At the heart of this site, a methionine sits on a helix of the target, greasy and within reach of both antibody chains. Phenylalanines lie close by, while lysines, an arginine and a histidine ring them with positive or polar character. The target is a Transposase Tn5 dimerisation domain-containing protein from Gammaproteobacteria, and the binder is an antibody Fv.

Target: MLARECPDASCHIVFTEEEWKVAYMMAHHKKPPNKPIPLSKMLNLIAQFGGYLNRKNDGEPGPTAIWIGLQRLRNFIKAKNVYDGISI
Starting heavy and light chains: VH: QVQLVQSGGGLVKPGGSLRLSCAASGFTFSDYDMSWIRQAPGKGLEWVSDINDDGSEIEYADFVKGRLTISRDNVKNSMYLHMNSLRVEDTAVYYCARINFGAGVWGQGTLVTVSA VL: EIVMTQSPGTLSLSPGETATLSCRASQMVKYQLVAWYQQRRGQAPRLLIYGASFRHTDTPDRFRGSGSGTDFILTISRLEPEDFAVYYCQYNYSSQGTFGQGTKLEIK

A model of the two together, with the target as the first chain:
């Protein structure tokens, strides 16, 4: 029925606005863009947060690094929101 | 092996110019933001400048006042600090660093000495 | 502009003891974007902790970062001889890449 979605919708289905903006800020130390980043870039950032080294000739990040990185990100956001009360 | 190798330092008189170089290897340089950080002899670390992955966004510390210019060449996998109108207080070891969840990869440092 | 103030300036301890290093921001930091660096004599700095509490690759688990808002702590348990060095905190966000002035951890 709803067969096609814009590329930005797929980013929203997988990650909240807070999740991708916080990941961006942790990696780049800069104000995040107004539009969601590409899903492939977000997964790469998450994998690096999970220990993926992203060296030349490393393959694509595996599910373990993505899972660890995602748990770290979500726990960081939860703890930050409890203490700071800051919304993005 | 992820590595940053620096060159281009030296002795220069006040008002002089110098170019520092930072060559990257072992990672996709164009994916990463980069930084210059300096340390005067016997002093602490002082942030100088950041440049984003494609070079479109640049930030400088206030003390720079247009005298230092950061740039990068993603074809040559290199970053530069163009230093002009140098002052004695610019005397420091200058480090390049890769930004990714903090500054996790550092060059070996390059000494710049500004002396009459 | 945000100022990062470290204390103490110098901390004298023996191997096996626990060091507690403090870093205070002049105003609330964004998103806990505080990092801790170690610098041994004659070497480039080394990232230990990012995001206030996450250990960088190869940072020993005896290094623990904590804190939020304006107050941040680096705790080093079971001090080893190689841990006697200078430690810097940094807040880095956009045009504010401010380092603290450093804490020298020296052998008693």
């Amino acid at each position: 029925m709803l067969a096609r979605e814009c590329p930005d919708a797929s980013c929203h289905i997988v990650f909240t606005e807070e999740e991708w903006k916080v990941a961006y800020m942790m990696a780049h130390h800069k104000k995040p863009p107004n539009k969601p980043i590409p899903l492939s870039k977000m997964l790469n950032l998450i994998a690096q947060f999970g220990g993926y080294l992203n060296r030349k000739n490393d393959g694509e990040p595996g599910p373990t690094a993505i899972w660890i990185g995602l748990q770290r990100l979500r726990n960081f956001i939860k703890a930050k929101n409890v203490y700071d009360g800051i919304s993005i | 092996q992820v590595q940053l190798v620096q060159s281009g330092g030296g002795l220069v008189k006040p008002g002089g110019s110098l170019r520092l170089s930072c060559a990257a290897s072992g990672f996709t340089f164009s994916d990463y933001d980069m930084s210059w950080i300096r340390q005067a002899p016997g002093k602490g670390l002082e942030w100088v400048s950041d440049i984003n992955d494609d070079g479109s966004e640049i930030e400088y510390a206030d003390f720079v006042k247009g005298r230092l210019t950061i740039s990068r060449d993603n074809v040559k996998n290199s970053m530069y600090l163009h230093m002009n109108s140098l002052r004695v207080e610019d005397t420091a070891v200058y480090y390049c660093a890769r930004i990714n969840f903090g500054a996790g990869v550092w060059g070996q440092g390059t000494l710049v000495t500004v002396s009459a | 502009e945000i100022v990062m103030t470290q204390s103490p300036g110098t901390l004298s301890l023996s191997p096996g003891e626990t060091a507690t290093l403090s870093c205070r921001a002049s105003q609330m930091v964004k998103y806990q974007l505080v990092a801790w660096y170690q610098q041994r004599r004659g070497q480039a700095p080394r990232l230990l902790i990012y995001g206030a509490s996450f250990r960088h690759t190869d940072t020993p688990d005896r290094f623990r970062g904590s804190g939020s808002g304006t107050d941040f702590i680096l705790t080093i348990s079971r001090l080893e001889p190689e841990d006697f060095a200078v430690y810097y905190c940094q807040y880095n966000y956009s045009s504010q890449g401010t380092f603290g002035q450093g804490t020298k951890l020296e052998i008693k």

Structures and outcomes alike are computed, not measured: each effect is read from a predicted complex, scored where the two proteins meet. Numbering runs sequentially along each chain. Binder residues are always marked heavy or light; any residue without a chain belongs to the target.

That methionine is Met26. In the starting design, heavy Phe101 and light Leu33, Tyr50 and Phe54 all pack against it. Heavy Tyr32 and Asp33 hydrogen-bond to Asn54 and His28 at the heavy-chain side.

The first candidate combines heavy p.Gly26Tyr and p.Asp50Tyr with light p.Tyr93His and p.Ser94Ala. Heavy Gly26 shares a backbone hydrogen bond with Lys56, heavy Asp50 lies just within reach of Lys30, light Tyr93 packs on Met25, and light Ser94 pairs backbone to backbone with His29. The candidate scores below the starting design, which stays the current lead. Both backbone bonds survive and heavy Tyr50 gains a hydrogen bond to Lys30, but light His93 leaves Met25 for a marginal contact with His29. Losing that aromatic packing may contribute, though the four mutations are not separated.

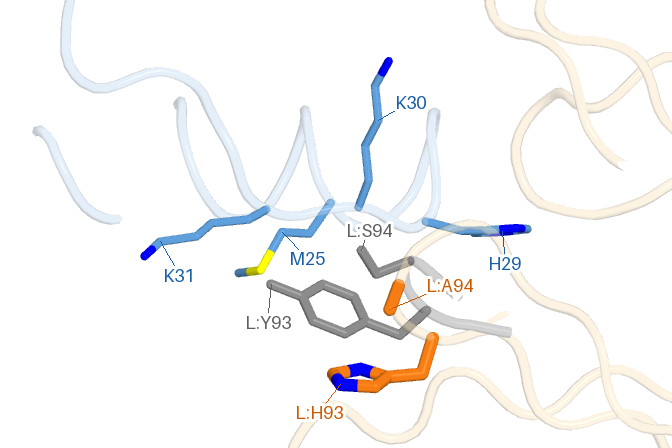
Light p.Tyr93His and p.Ser94Ala near Met25, His29, Lys30 and Lys31, with the old side chains gray, the new ones orange and the target's residues blue. Each close-up shows one of several predicted models, with close polar atoms joined by dashes; a bond that most other predictions lack is treated as absent in the text.

Next come heavy p.Gly102Asn and light p.Tyr31Phe, p.Phe54Arg and p.Asn92Asp. Heavy Gly102 bonds to His29 through its backbone; light Tyr31 packs on Met25, Lys80 and Ile88; light Phe54 covers Met26, Phe49, Arg72 and Phe76; light Asn92 rests on His29. The calculation strongly disfavors the set, and the lead is unchanged. The predicted placement of the binder is too uncertain to read new contacts from, so the contacts offer no explanation and no single mutation can be blamed.

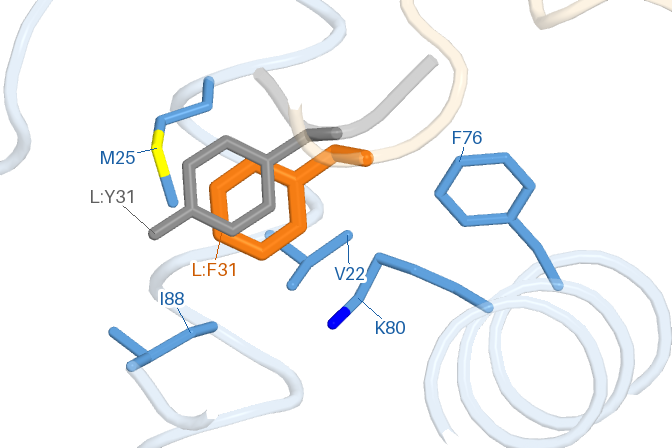
Light p.Tyr31Phe, laid onto the earlier design's pose, beside Val22, Met25, Phe76, Lys80 and Ile88.

Another candidate pairs heavy p.Asp50Trp with light p.Phe54Asp. The old heavy Asp50 only grazes Lys30, while light Phe54 covers the Met26, Phe49, Arg72 and Phe76 patch. This is a far poorer predicted binder, and the lead stands. Heavy Trp50 does pack on Lys30, but light Asp54 keeps only faint contact with Met26 and Phe76. A small charged side chain probably cannot replace an aromatic ring on a greasy surface, though the heavy mutation may also matter.

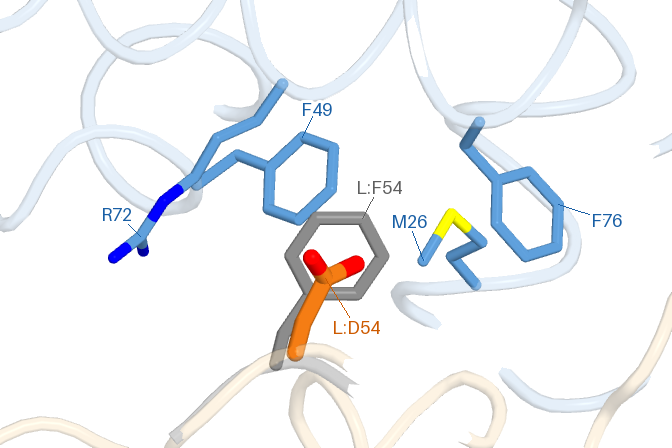
Light p.Phe54Asp facing Met26, Phe49, Arg72 and Phe76.

Heavy p.Gly26Gln is tried alone, at the glycine whose backbone bonds with Lys56. The candidate scores level with the current lead and is not carried forward. Heavy Gln26 touches Arg55 and Lys56 only lightly, the backbone bond is gone, and heavy Val2 no longer packs on Arg55. The contacts thin out without a matching predicted loss, which suggests that this edge carries little weight here.

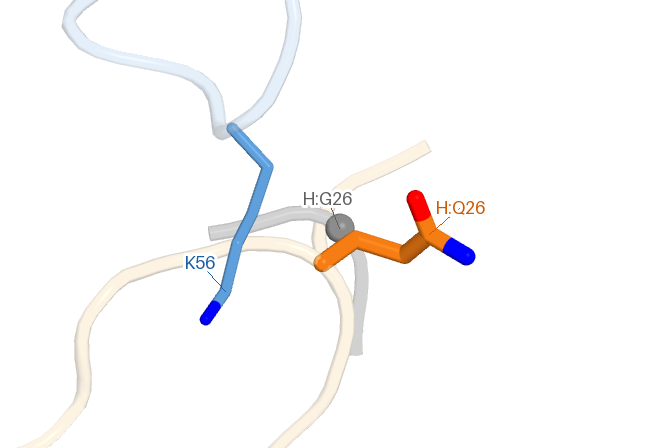
Heavy p.Gly26Gln beside Lys56.

Heavy p.Asp31Tyr is also a single mutation; the aspartate it replaces has only slight contact with Asn54. It is disfavored by the calculation, so the lead remains as it was. Heavy Tyr31 packs on Asn44 and Asn54, and heavy Thr28 gains hydrogen bonds with Asn54. Meanwhile the heavy Gly26 bond to Lys56 and the packing of light Gln32 on Phe76 disappear. The new contacts may simply not repay those lost.

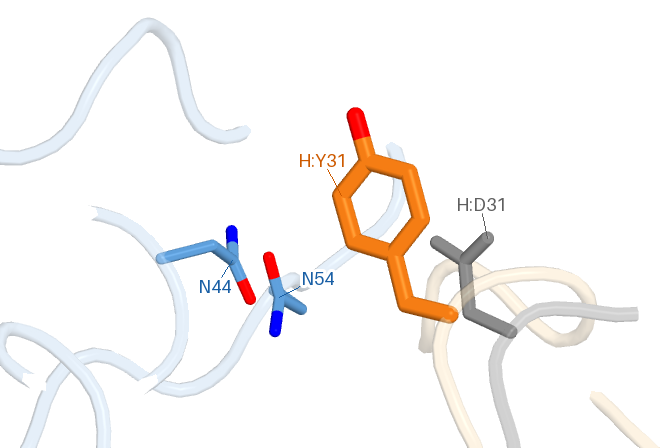
Heavy p.Asp31Tyr near Asn44 and Asn54.

Four mutations then arrive together: heavy p.Gly26Ser and p.Phe27Thr, and light p.Tyr31Trp and p.Asn92Ile. Before them, heavy Gly26 bonds with Lys56 and heavy Phe27 just reaches it, light Tyr31 packs on Met25, Lys80 and Ile88, and light Asn92 packs on His29. The candidate scores below the lead and is set aside. Light Trp31 packs on Val22, Met25 and Lys80, light Ile92 still covers His29, and heavy Asp53 gains a salt bridge with Lys41. Heavy Ser26, however, has no steady contact. The weakened heavy-chain edge may contribute, but no mutation is isolated.

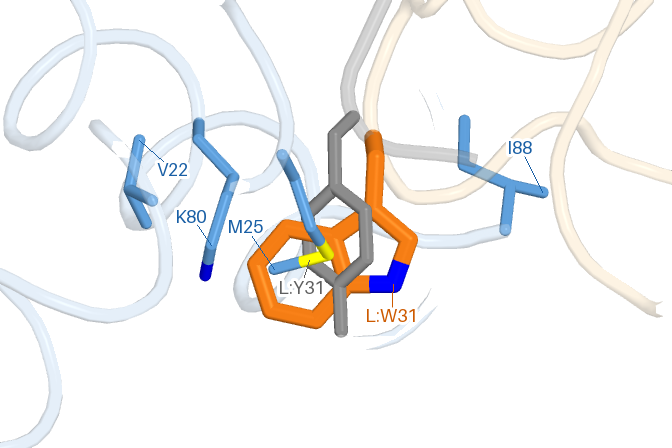
Light p.Tyr31Trp among Val22, Met25, Lys80 and Ile88.

Light p.Phe54Arg now stands alone, replacing the ring that packs on Met26, Phe49, Arg72 and Phe76. It is predicted to weaken binding by a large margin, and the lead is kept. Light Arg54 packs only on Arg72, placing two positive charges close together, and the contacts with Met26, Phe49 and Phe76 vanish. Repulsion and lost greasy packing are both likely causes, and this one mutation is enough for a large predicted loss.

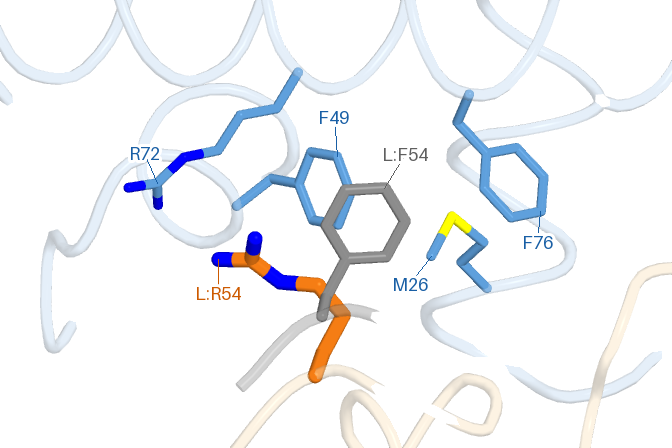
Light p.Phe54Arg facing Met26, Phe49, Arg72 and Phe76.

Heavy p.Asn52Glu changes a residue that only brushes Lys30. The result is essentially neutral, so the current lead does not change. Heavy Glu52 packs on Lys30 and forms a salt bridge with it, as opposite charges should allow, yet heavy Asp33 loses its hydrogen bond to His28. One plausible reading is that the gain and the loss cancel.

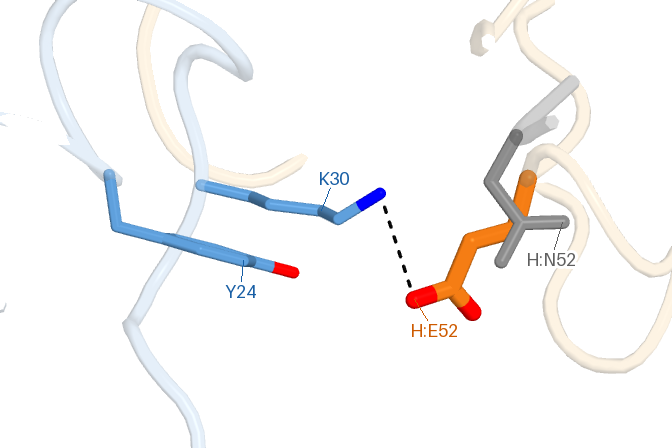
Heavy p.Asn52Glu near Tyr24 and Lys30.

The next candidate joins heavy p.Tyr32Gln to light p.Phe54Tyr. Heavy Tyr32 hydrogen-bonds to Asn54, and light Phe54 packs on Met26, Phe49, Arg72 and Phe76. Together they make a poorer predicted binder, and neither is kept. Heavy Gln32 only skims Gln48 and Asn54. Light Tyr54 holds Met26 and Phe76 but drops Phe49 and Arg72, perhaps because its hydroxyl is less at home in a greasy patch. The two effects cannot be divided.

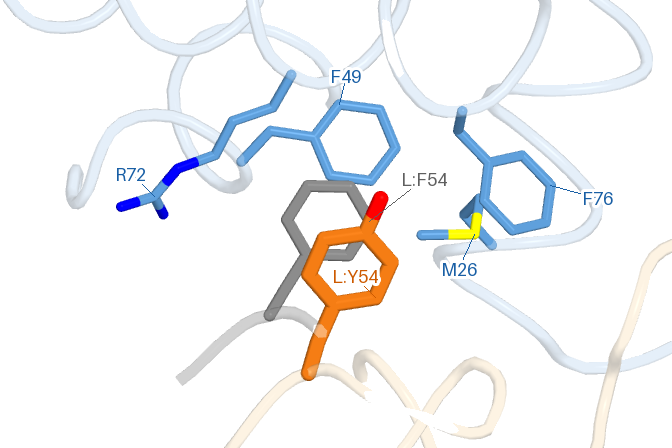
Light p.Phe54Tyr facing Met26, Phe49, Arg72 and Phe76.

Heavy p.Gly26Gln and p.Asp31Tyr return, now with heavy p.Asn100Gly and light p.Gln32Leu. In the lead, heavy Gly26 bonds with Lys56, heavy Asp31 only nears Asn54, heavy Asn100 hydrogen-bonds to Gln48, and light Gln32 packs on Phe76. The combination scores above the lead and replaces it, so all four mutations carry forward. The binder shifts on the target. Light Leu32 packs on Val22, Met26, Phe76 and Lys80, and heavy Tyr31 packs on Asn44 and Asn54. The broader greasy contact of leucine is a likely help, but the credit belongs to the group.

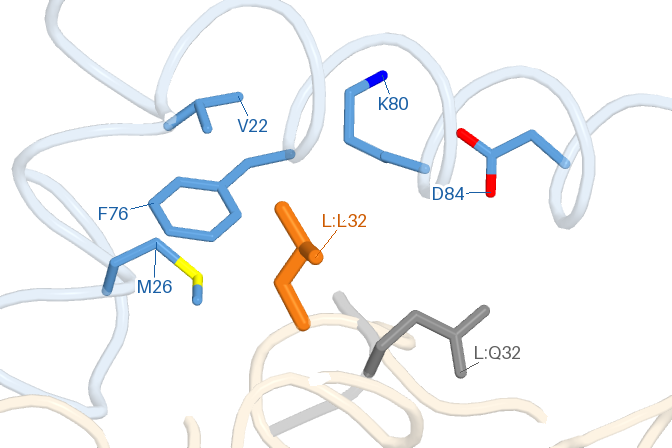
Light p.Gln32Leu near Val22, Met26, Phe76, Lys80 and Asp84.

On this new lead, heavy p.Thr28Lys is combined with light p.Tyr50Ala. Heavy Thr28 hydrogen-bonds with Asn54 through both backbone and side chain, while light Tyr50 packs on Met26 and Phe76. The pair is favored by the calculation and becomes the current lead. Heavy Lys28 keeps the backbone bond, packs on Asn54, Arg55 and Lys56, and its side chain bonds to the backbone of Asp58. Light Ala50 scarcely meets Met26, but light Phe54 regains contact there. The longer reach of lysine may explain the gain, although the pair is not separated.

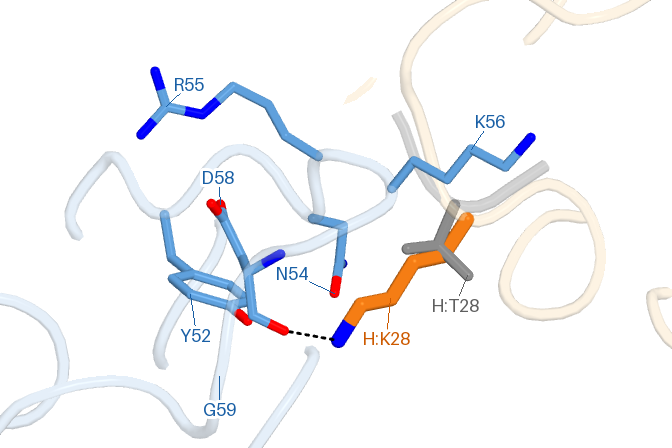
Heavy p.Thr28Lys near Tyr52, Asn54, Arg55, Lys56, Asp58 and Gly59.

Heavy p.Tyr32His, p.Asp50Gln and p.Phe101Asp are then tested with light p.Val29Asn. Heavy Tyr32 packs on Gln48 and Asn54 and hydrogen-bonds to Asn54; heavy Asp50 barely meets Lys30; heavy Phe101 packs on Met26, Phe49, Arg72 and Phe76, with a backbone bond to Met26; light Val29 has no steady contact. The candidate falls far below the lead, which holds. The pose moves, and heavy Asp101 trades its greasy contacts for a salt bridge with Arg72. That charge pairing probably does not repay the lost aromatic packing, though the other mutations may share the cost.

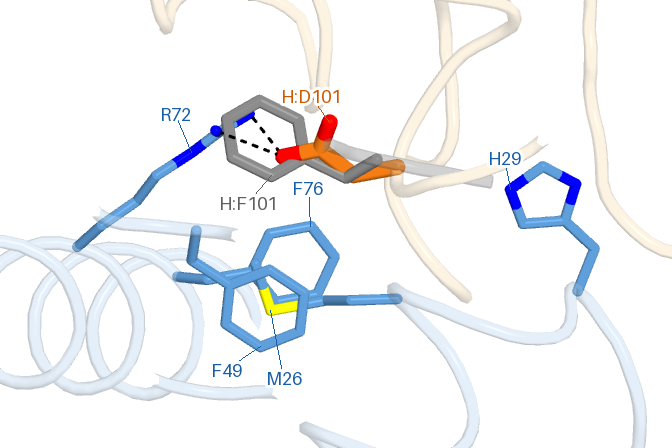
Heavy p.Phe101Asp near Met26, His29, Phe49, Arg72 and Phe76.

Light p.Lys30Glu is a single mutation at a residue with no steady target contact. It is predicted to strengthen binding and becomes the current lead. Light Glu30 packs on Met25 and Lys80 and forms a salt bridge with Lys80. Replacing a positive charge with a negative one beside a lysine is the simplest explanation. Elsewhere, heavy Glu57 takes over from heavy Asp33 as the salt-bridge partner of Lys30.

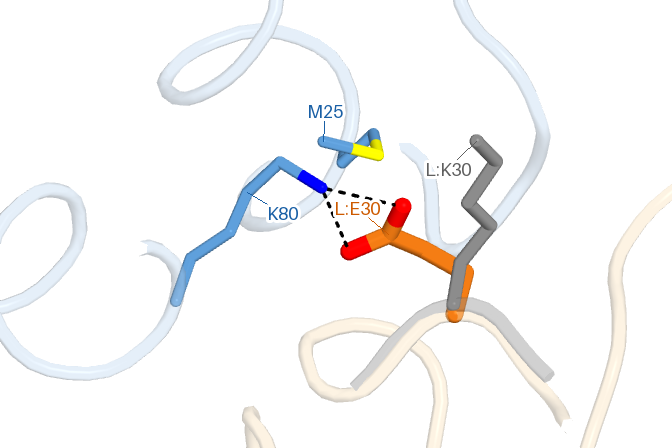
Light p.Lys30Glu beside Met25 and Lys80.

Light p.Tyr31Val follows alone, replacing a ring that now packs on Ala79 and Tyr83. The calculation sees practically no difference, and the tyrosine stays in the lead. Light Val31 packs on Lys80 and Tyr83, so a smaller greasy side chain still finds a surface. Other contacts rearrange in both directions, which may leave the balance even.

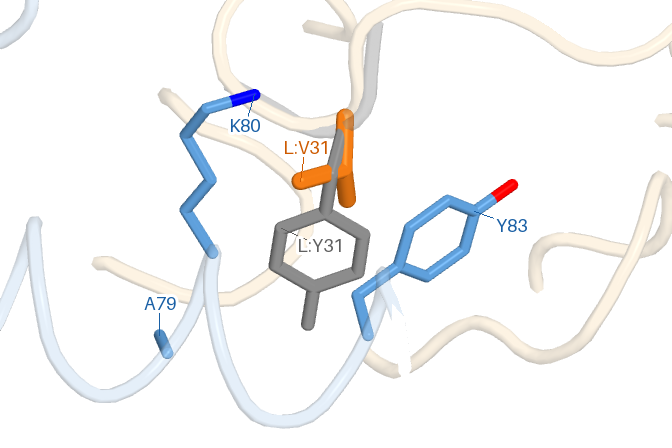
Light p.Tyr31Val near Ala79, Lys80 and Tyr83.

Heavy p.Lys28Thr and p.Ile99Glu are joined by light p.Tyr31Phe and p.Leu32Lys. Heavy Lys28 holds Asn54, Arg55, Lys56 and Asp58; heavy Ile99 packs on His28; light Tyr31 covers Ala79 and Tyr83; light Leu32 covers Val22, Met26, Phe76 and Lys80. This is a much poorer predicted binder, and the lead is retained. The pose shifts, heavy Thr28 only approaches Glu60, heavy Glu99 has no steady contact, and light Lys32 moves to Tyr83. Placing a positive charge where leucine covered greasy residues and Lys80 is a likely part of the cost, but the set cannot be split.

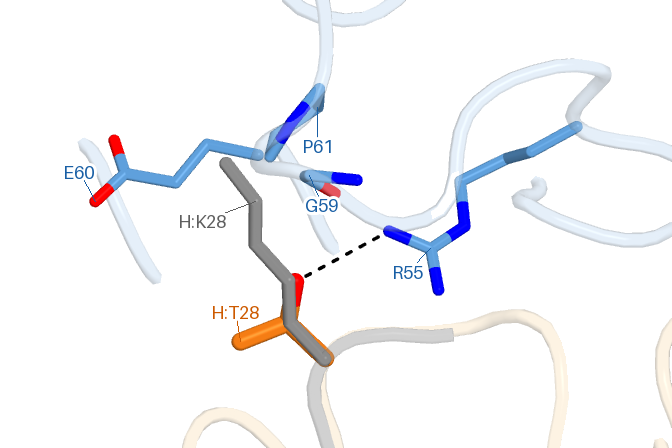
Heavy p.Lys28Thr, with the old binder laid onto the new pose, near Arg55, Gly59, Glu60 and Pro61.

The best design overall is therefore the one completed by light p.Lys30Glu, and it scores far above the starting design.

Final heavy and light chains: VH: QVQLVQSGGGLVKPGGSLRLSCAASQFKFSYYDMSWIRQAPGKGLEWVSDINDDGSEIEYADFVKGRLTISRDNVKNSMYLHMNSLRVEDTAVYYCARIGFGAGVWGQGTLVTVSA VL: EIVMTQSPGTLSLSPGETATLSCRASQMVEYLLVAWYQQRRGQAPRLLIAGASFRHTDTPDRFRGSGSGTDFILTISRLEPEDFAVYYCQYNYSSQGTFGQGTKLEIK

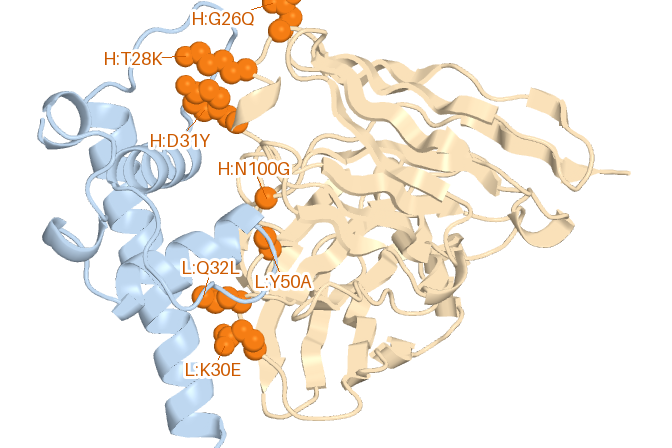
The whole final complex, with the target pale blue, the binder pale orange, and the side chains that differ from the start shown as orange spheres.

For this target, the predictions favor a greasy core around Met26, Phe49 and Phe76. Light Phe54 is its clearest anchor: arginine alone costs a great deal there, and aspartate and tyrosine appear only in candidates that score lower. Heavy Phe101 seems to play a similar role, although its aspartate replacement was never tested alone. Light position 32 appears to suit leucine better than glutamine or lysine, again on grouped evidence. Light position 31 is more forgiving, since valine matches tyrosine.

Around that core, charge matters. An acid at light position 30, facing Lys80, has the cleanest support. Heavy Asp53 and Glu57 also pair with Lys41 and Lys30 in the final model, but heavy Glu52 shows that an added salt bridge need not bring a net gain. At the heavy-chain edge, a long side chain such as lysine at position 28 looks useful near Asn54 and Asp58, while position 26 tolerates glutamine. Heavy Tyr31 is disfavored alone yet belongs to a favored group, so its value appears to depend on its surroundings.

What the predictions advise against is putting a charge into the greasy core, above all a positive one beside Arg72, or giving up broad aromatic packing for a single polar contact.